This tutorial follows one small designed protein, an 80-residue minibinder, as its side chains are changed a few at a time against a fixed target. The target is a DOG1 domain-containing protein from the plant family Cannabaceae, and the sequence here may be one domain of it. The founding member of this family, DOG1, is known for its role in seed dormancy.

Target sequence: MEEEIENISVSIAAMGHKIDGLVNAAKDNGEVVELQAKLAFELQKVRGQLSDRDVFRALNILATNYDLLRVFSAMPREMKVAYVRDLGTYGIR

Starting binder sequence: SEDVEELFELIEEAEEAETFDEFFEIDLKISKVLLRIIRKIKKLAKDGEGGEEEIRRLQGALREARARNLAASERLERNN

Predicted complex (target, then binder):
């Protein structure tokens, strides 16, 4: 469950229908920005358990990978540290 | 608006940050302002009538701020 996260991709598609009329054309909708803003607060809460480089790369990767951002946002905080470390292991450019 | 002006002042500070600690402290402040703007957009959308132009303007500001903030973050990561 949670397979993915409330199947984050599916949930996002369903929510997209509701806001289509006003924000879809703008594309740069507040939902993504809200998740991004919450990402910084979530990372702040666990920053002491992560290297600066891991945190920085997580910000950059998750800011541009919306599926991953939604997965990160949905997972329990205890899992977020390991998830962020795994992201930094790949070193996505 | 005052929130939008504050947002872009913070973005300019983020663009000048030279260390991760500097950038992240500014980014937390940016996030607080972003959440205030997002809440305003949601209220305008929920209350309805007459808010569409303001919603569009706020969404444009969010888009621009997010793009510049990401570019600043990526530049700093590249330089370190």
């Amino acid at each position: 469950m949670e397979e993915e996260i409330e199947n984050i991709s599916v949930s996002i598609a369903a929510m997209g229908h509701k806001i289509d009329g006003l924000v879809n054309a703008a594309k740069d909708n507040g939902e993504v920005v809200e998740l991004q803003a919450k990402l910084a607060f979530e990372l702040q809460k666990v920053r002491g358990q992560l290297s600066d480089r891991d945190v920085f790369r997580a910000l950059n990767i998750l800011a541009t990978n919306y599926d991953l951002l939604r997965v990160f946002s949905a997972m329990p905080r205890e899992m977020k540290v390991a998830y962020v470390r795994d992201l930094g292991t790949y070193g996505i450019r | 608006s005052e929130d939008v002006e504050e947002l872009f002042e913070l973005i300019e500070e983020a663009e000048e940050a030279e260390t991760f600690d500097e950038f992240f402290e500014i980014d937390l402040k940016i996030s607080k302002v972003l959440l205030r703007i997002i809440r305003k957009i949601k209220k305008l959308a929920k209350d309805g009538e007459g808010g569409e132009e303001e919603i569009r303007r706020l969404q444009g500001a969010l888009r621009e701020a997010r793009a510049r903030n990401l570019a600043a973050s990526e530049r700093l990561e590249r330089n370190n």

The site is mostly helical. Target residues V33 to Q44 line one side, with A37, A40 and F41 as a greasy strip and E34 and K38 adding charge. D52 to T64 line the other, where V55, F56 and L59 are the nonpolar core. R47 sits in the loop between them. The binder meets this surface mainly with its second helix: F20, F24, L28, S31, L35 and I38 lie against it, D21 pairs with target R47, and K42 pairs with target E34.

All structures and effects described here are computed by a prediction model, not measured, and real binding may differ. Each variant is compared with the baseline, the best design so far.

## Variant 1: S31→N

In comparison to the baseline, the binder carrying S31→N shows a predicted loss of affinity for the target. S31 sits mid-way along helix 2, against target F41. N31 still meets F41 and also reaches A37, while the whole pose shifts. Binder E25 gains a salt bridge with R47 and R66 a hydrogen bond to Q36, but F24 loses L59 and Q59 loses V23. One likely reason is that asparagine is bulkier than serine in a snug, largely nonpolar spot. The baseline keeps S31.

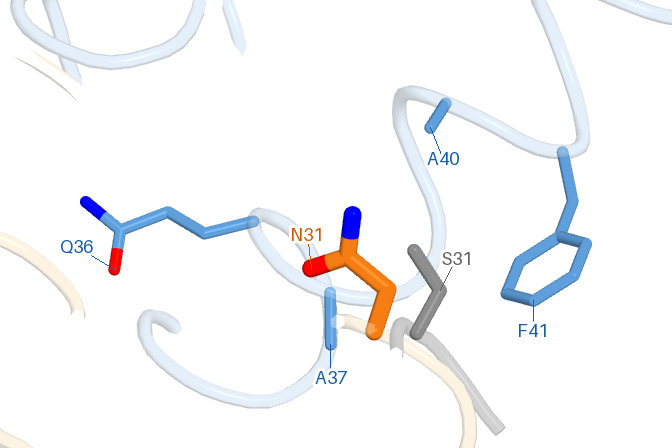
Close-up of S31→N, with the old side chain in gray, the new one in orange and target residues Q36, A37, A40 and F41 in blue. Here and below, any dashes link polar atoms that lie close in one sampled model; some don't hold up in repeat predictions, and the text doesn't count them.

## Variant 2: F24→I with L35→V

In terms of binding the target, F24→I and L35→V together presumably make the binder far inferior to the baseline. Both positions are on helix 2. F24 lies across A40, Q44, R47 and L59, and L35 fills the space beside A37 and F41. With both swaps in place, the model finds no pose it can trust, so there are no new contacts to read. Both replacements are smaller, which may leave the nonpolar surface less well filled, but the pair cannot say which swap matters more. Neither is kept.

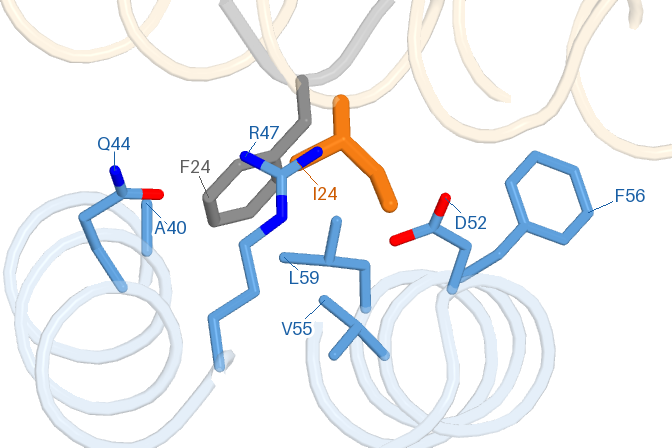
Close-up of F24→I, with target residues A40, Q44, R47, D52, V55, F56 and L59.

## Variant 3: L28→M

Grafting L28→M onto the baseline is predicted to loosen its grip on the target. L28 is at the center of helix 2, nestled against A40, F41 and Q44. M28 touches the same three residues, and elsewhere binder I41 picks up A26. The contacts therefore do not explain the loss; they show only that keeping the same neighbors is no guarantee of an equal prediction. Leucine stays.

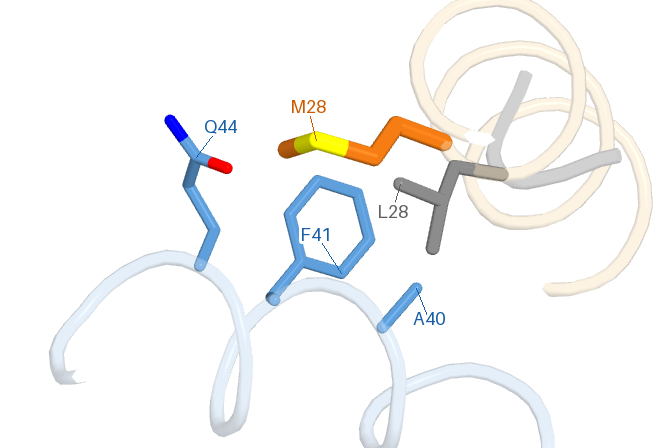
Close-up of L28→M, the earlier binder laid onto the new pose, with target residues A40, F41 and Q44.

## Variant 4: D27→N with R39→K

In comparison to the baseline, the binder carrying D27→N and R39→K shows a large predicted gain in affinity for the target. D27, on helix 2, only grazes A40 and L59, whereas N27 settles against L59. Residue 39 has no steady target contact as arginine or as lysine. The pose shifts too: F20 trades V55 for R53, F23 reaches L59, E25 pairs with R47, F24 leaves L59, and Q59 leaves V23. A neutral asparagine probably sits beside a leucine more easily than a charged aspartate does, though the pair was never split. Both swaps are carried forward into a new baseline.

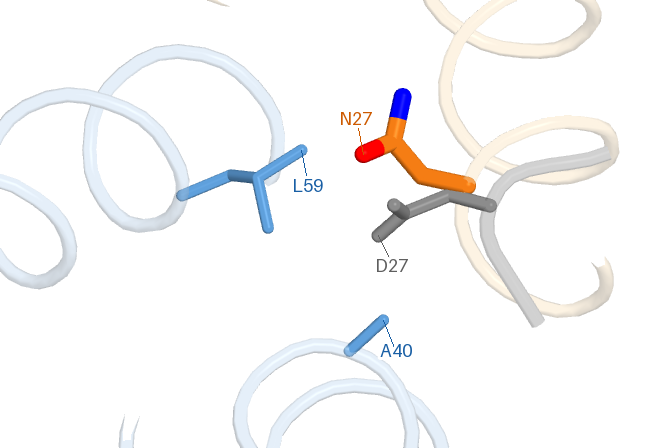
Close-up of D27→N, with target residues A40 and L59.

## Variant 5: R66→L

In terms of binding the target, R66→L presumably makes the binder far inferior to the baseline. R66 is on helix 3, in light contact with Q36, A63 and Y66 of the target. L66 keeps only a faint touch on Q36. Leucine gives up both the positive charge and the ability to hydrogen bond, which may matter next to polar Q36, yet contacts this light account for little of so large a drop. Arginine stays.

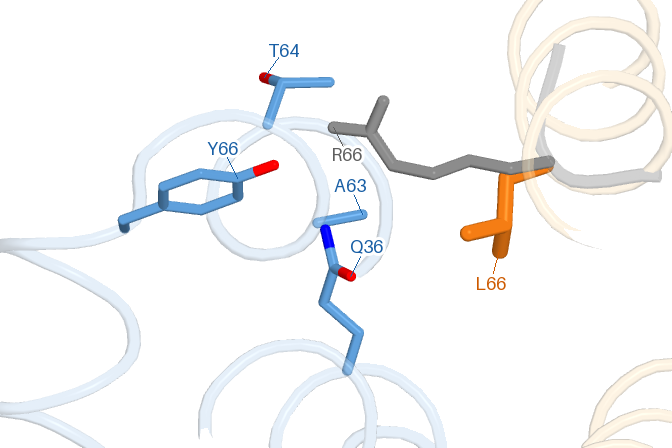
Close-up of R66→L, with target residues Q36, A63, T64 and Y66.

## Variant 6: S31→T with L70→R

Grafting S31→T and L70→R onto the baseline is predicted to loosen its grip on the target severely. In the baseline, the side chain of S31 hydrogen bonds to the backbone of A37 and rests on F41, while L70, on helix 3, lies against T64. The model gives no reliable placement for the double variant. Threonine is bulkier than serine, and arginine puts a charge where a nonpolar side chain was; either could contribute, and the test does not separate them. Both positions revert.

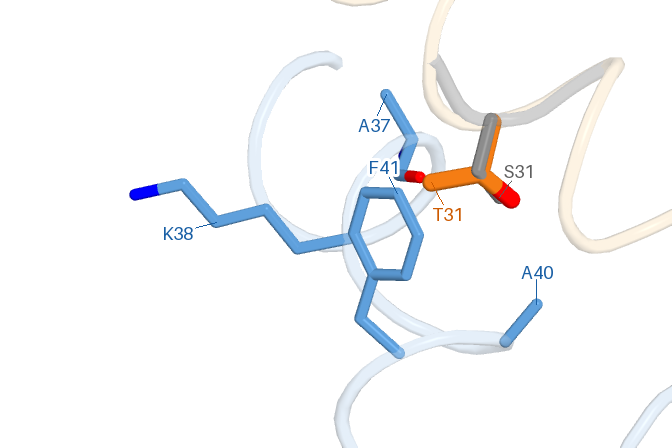
Close-up of S31→T, the variant laid onto the earlier design's pose, with target residues A37, K38, A40 and F41.

## Variant 7: G50→E

In comparison to the baseline, the binder carrying G50→E shows a large predicted loss of affinity for the target. G50 is in the loop between helices 2 and 3 and has no steady target contact, so nothing at the interface explains the result. The model also fails to place the variant with confidence. Glycine is the most flexible residue, and a large charged one may not suit this loop. G50 remains.

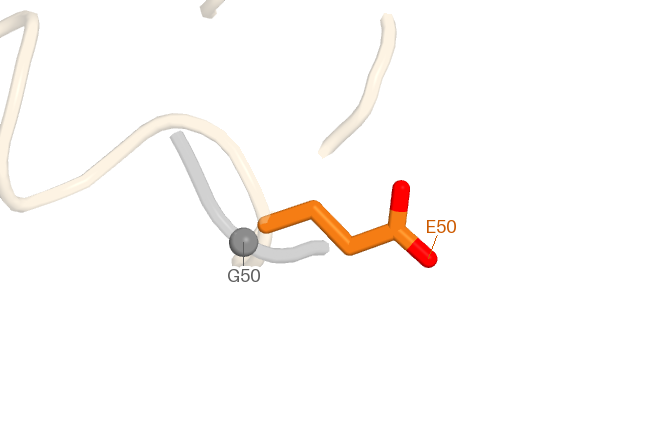
Close-up of G50→E, the variant laid onto the earlier design's pose, with no target residue close enough to be drawn.

## Variant 8: L28→Y with I55→L

In terms of binding the target, L28→Y and I55→L together presumably make the binder far inferior to the baseline. L28 again covers A40, F41 and Q44, while I55, on helix 3, has no steady contact with the target. No dependable pose emerges for the pair. Tyrosine is larger than leucine and carries a polar hydroxyl, a plausible problem in a nonpolar pocket, but I55→L could also play a part. Neither swap is kept.

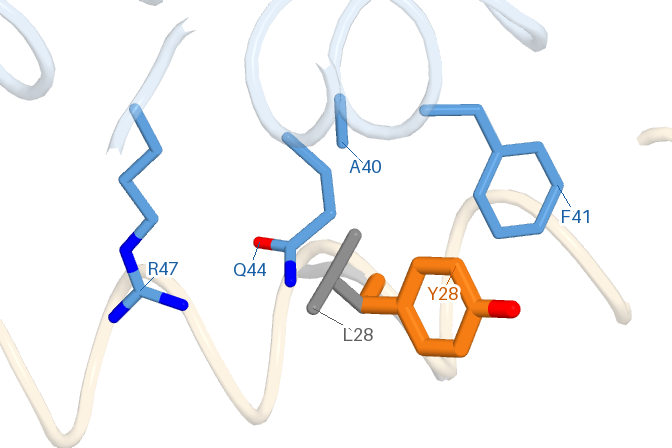
Close-up of L28→Y, the variant laid onto the earlier design's pose, with target residues A40, F41, Q44 and R47.

## Variant 9: E25→A with L70→P

Grafting E25→A and L70→P onto the baseline is predicted to loosen its grip on the target severely. E25, on helix 2, forms a salt bridge with R47, and L70, on helix 3, sits against T64. The model cannot settle on a pose for the variant. Alanine cannot make the salt bridge, and proline tends to disrupt helices, so each swap has a plausible cost that this test leaves combined. The baseline is unchanged.

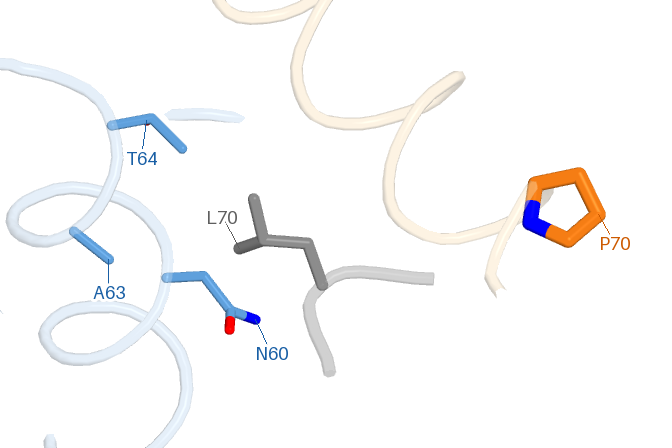
Close-up of L70→P, the variant laid onto the earlier design's pose, with target residues N60, A63 and T64.

## Variant 10: E77→K

In comparison to the baseline, the binder carrying E77→K shows a large predicted loss of affinity for the target. E77, near the end of helix 3, rests against F56. For K77 the model provides no trustworthy contacts. The swap reverses the charge in a neighborhood that includes target R57 and R93, so repulsion between like charges is a reasonable suspicion. Glutamate stays.

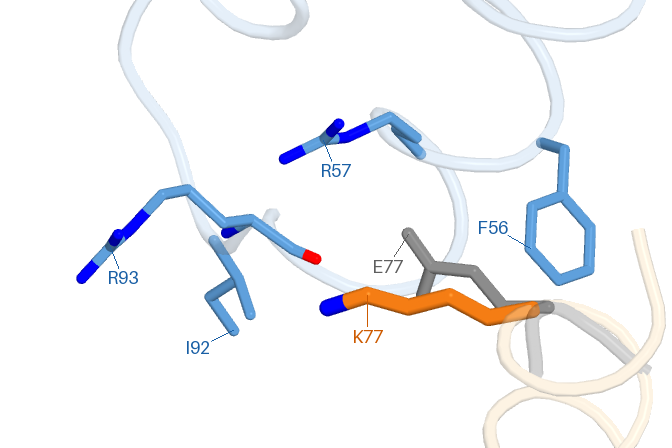
Close-up of E77→K, the variant laid onto the earlier design's pose, with target residues F56, R57, I92 and R93.

## Variant 11: F20→E with L70→Y

In terms of binding the target, F20→E and L70→Y together presumably make the binder far inferior to the baseline. F20, near the start of helix 2, lies over D52, R53 and F56, and L70 meets T64. The pose of the variant is too uncertain to interpret. Glutamate replaces a nonpolar ring with a negative charge, poorly matched to F56 and to acidic D52, but L70→Y shares any blame. Both are dropped.

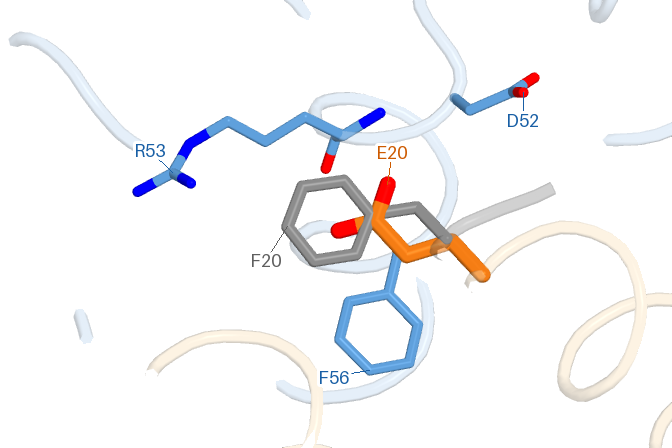
Close-up of F20→E, with target residues D52, R53 and F56.

## Variant 12: K42→Q

Grafting K42→Q onto the baseline is predicted to loosen its grip on the target severely. K42, toward the end of helix 2, forms a salt bridge with target E34. Glutamine is neutral and cannot replace that pairing, which probably contributes to the drop. The model places the variant without confidence, so its new contacts are unknown. Lysine stays.

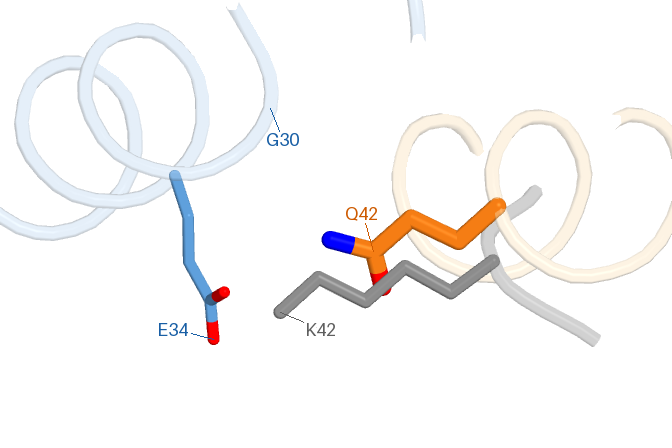
Close-up of K42→Q, with target residues G30 and E34.

## Variant 13: L28→F

In comparison to the baseline, the binder carrying L28→F shows a large predicted loss of affinity for the target. This swap tests position 28 alone. Leucine fits against A40, F41 and Q44; with phenylalanine, no credible pose is found. The ring is nonpolar, so polarity is not the issue here, and its larger size is the likelier problem. L28 is retained.

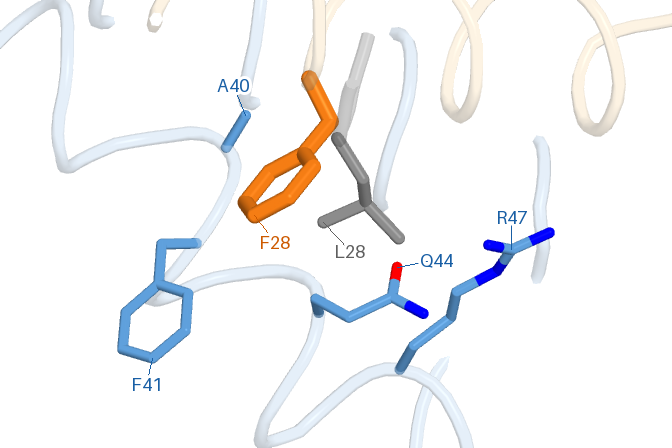
Close-up of L28→F, with target residues A40, F41, Q44 and R47.

## Variant 14: I38→W

In terms of binding the target, I38→W presumably makes the binder far inferior to the baseline. I38, on helix 2, touches V33. W38 spreads over A26, N29, G30 and V33, and the pose shifts. Binder E77 gains a salt bridge with R53, while L35 loses K38 of the target. More contacts do not bring a better prediction here; perhaps so large a side chain is accommodated only by disturbing the rest. Isoleucine stays.

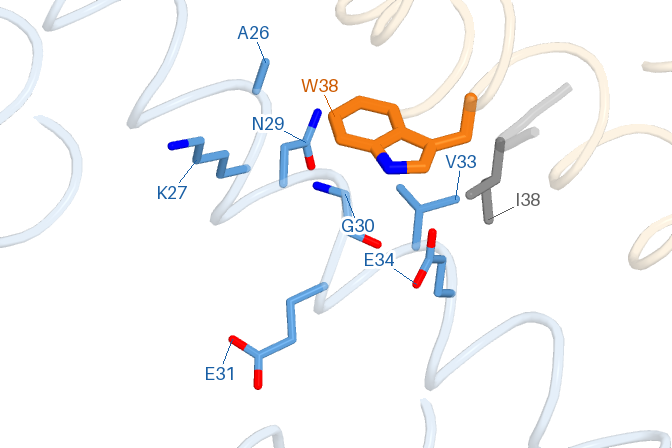
Close-up of I38→W, with target residues A26, K27, N29, G30, E31, V33 and E34.

## Variant 15: R56→N with L76→A

Grafting R56→N and L76→A onto the baseline is predicted to loosen its grip on the target severely. Both positions are on helix 3. Residue 56 has no steady target contact before or after, and residue 76 meets F56 either way. The changes appear elsewhere: F20 gains R47 and V55 but loses R53, E77 gains a hydrogen bond to N60, F23 loses L59, and E25 loses its salt bridge with R47. Alanine's smaller nonpolar surface may weaken the support at F56, though the swaps are not separated. Neither is kept.

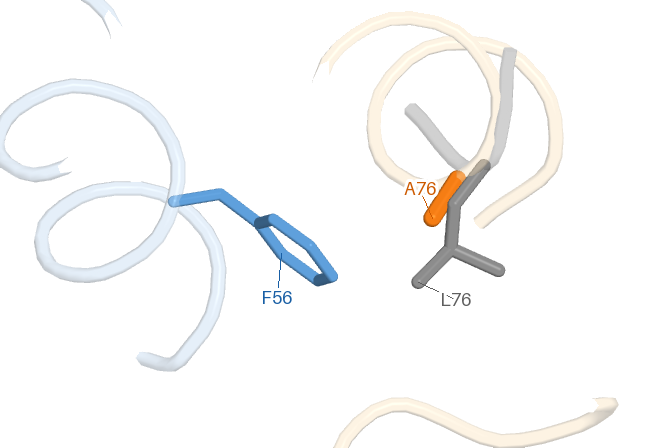
Close-up of L76→A, the earlier binder laid onto the new pose, with target residue F56.

## Variant 16: L34→E

In comparison to the baseline, the binder carrying L34→E shows a predicted gain in affinity for the target. L34, on helix 2, leans on A37, whereas the new glutamate makes only slight contact there. The interface contacts do not explain the gain, since one becomes weaker. Perhaps this position is partly exposed to water, where a charged side chain is more at home than leucine. The swap is carried forward, joining N27 and K39 in the baseline.

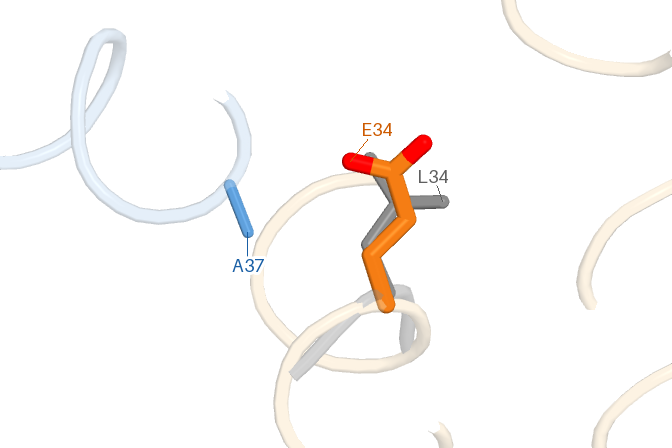
Close-up of L34→E, with target residue A37.

## Variant 17: F23→L with E25→R

In terms of binding the target, F23→L and E25→R together presumably make the binder far inferior to the baseline. F23 touches F56 and L59, and E25 pairs with R47. L23 keeps F56 only, and R25 has no steady partner. Binder N27 also loses L59, and L76 loses F56. An arginine facing R47 replaces attraction with likely repulsion, but the smaller residue at 23 may contribute as well. Both swaps are discarded.

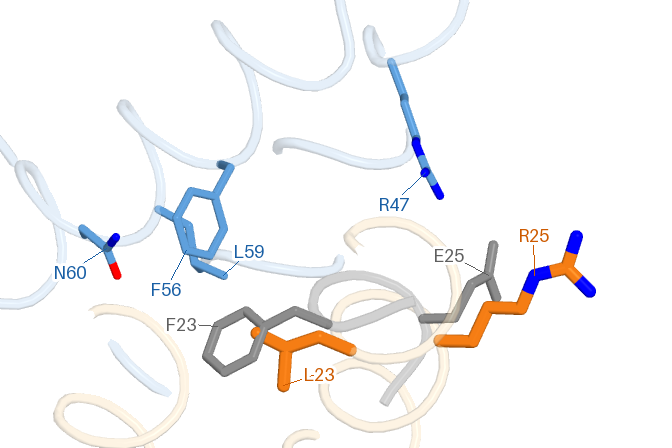
Close-up of F23→L and E25→R, with target residues R47, F56, L59 and N60.

## Variant 18: F20→Y

Grafting F20→Y onto the baseline is predicted to leave its grip on the target about the same. Phenylalanine and tyrosine both lie over D52, R53 and F56. The aromatic ring is preserved, and the added hydroxyl seems tolerable beside charged neighbors. With no clear advantage, the swap is not carried forward.

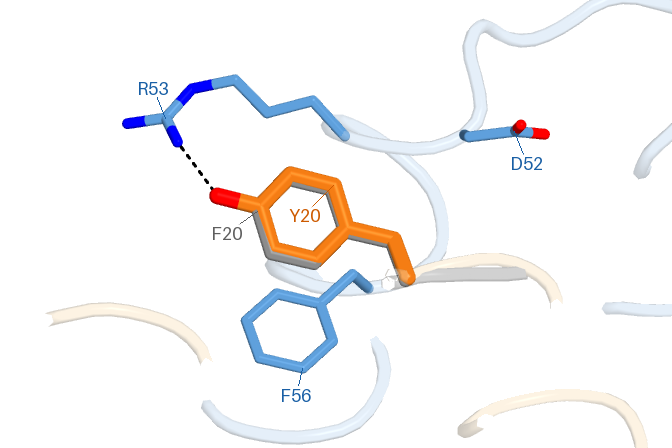
Close-up of F20→Y, with target residues D52, R53 and F56.

## Variant 19: F23→N

In comparison to the baseline, the binder carrying F23→N shows roughly no change in predicted affinity for the target. F23 touches F56 and L59; N23 keeps F56 and gives up L59. Losing that nonpolar contact has little predicted cost, so this position may be less demanding than its contacts suggest. The baseline keeps F23.

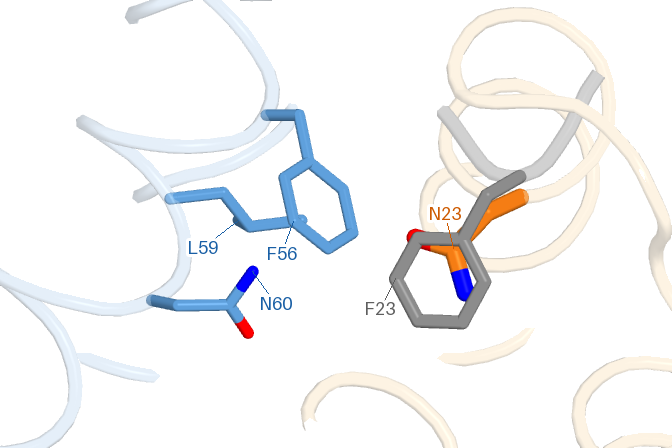
Close-up of F23→N, with target residues F56, L59 and N60.

## The overall best

The best design carries D27→N, R39→K and L34→E, and is predicted to bind far better than the starting binder.

Final binder sequence: SEDVEELFELIEEAEEAETFDEFFEINLKISKVELRIIKKIKKLAKDGEGGEEEIRRLQGALREARARNLAASERLERNN

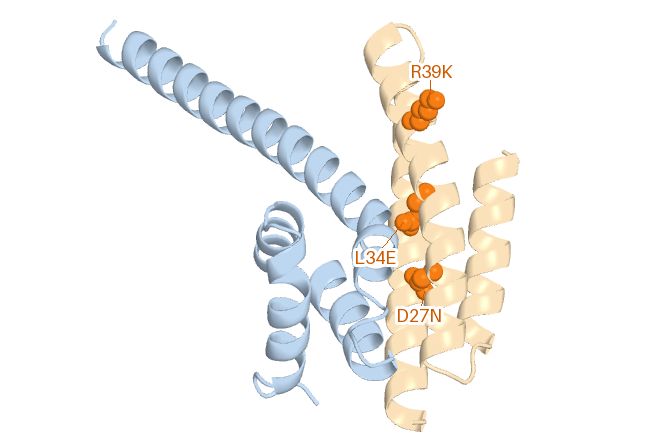
The whole final complex, target in pale blue and binder in pale orange, with the side chains that differ from the start (N27, E34 and K39) as orange spheres.

## What this target wants from a binder

The predictions favor a helix whose nonpolar face covers A37, A40 and F41. Position 28 wants leucine: methionine and phenylalanine each fare worse alone, and tyrosine fails in a pair. Position 31 wants a small serine, which can hydrogen bond to the backbone of A37. Isoleucine suits position 38 better than tryptophan. Keeping F24 and L35 is prudent, though they were only reduced together.

Near F56, position 20 accepts either phenylalanine or tyrosine, while position 23 tolerates even asparagine. Leucines at 70 and 76 are sensible defaults, but every test of them came with another swap.

Charges should complement the target. Lysine at 42 answers E34, and glutamate at 77 is favored over lysine. Glutamate at 25 can pair with R47, although its replacements were never tested alone. Arginine at 66 is favored over leucine.

Residues with little or no contact matter too. Glutamate is favored at 34, glycine at 50, and asparagine at 27 together with lysine at 39. What to avoid is oversized side chains at snug positions, reversed charges, and the assumption that more contacts mean a better binder.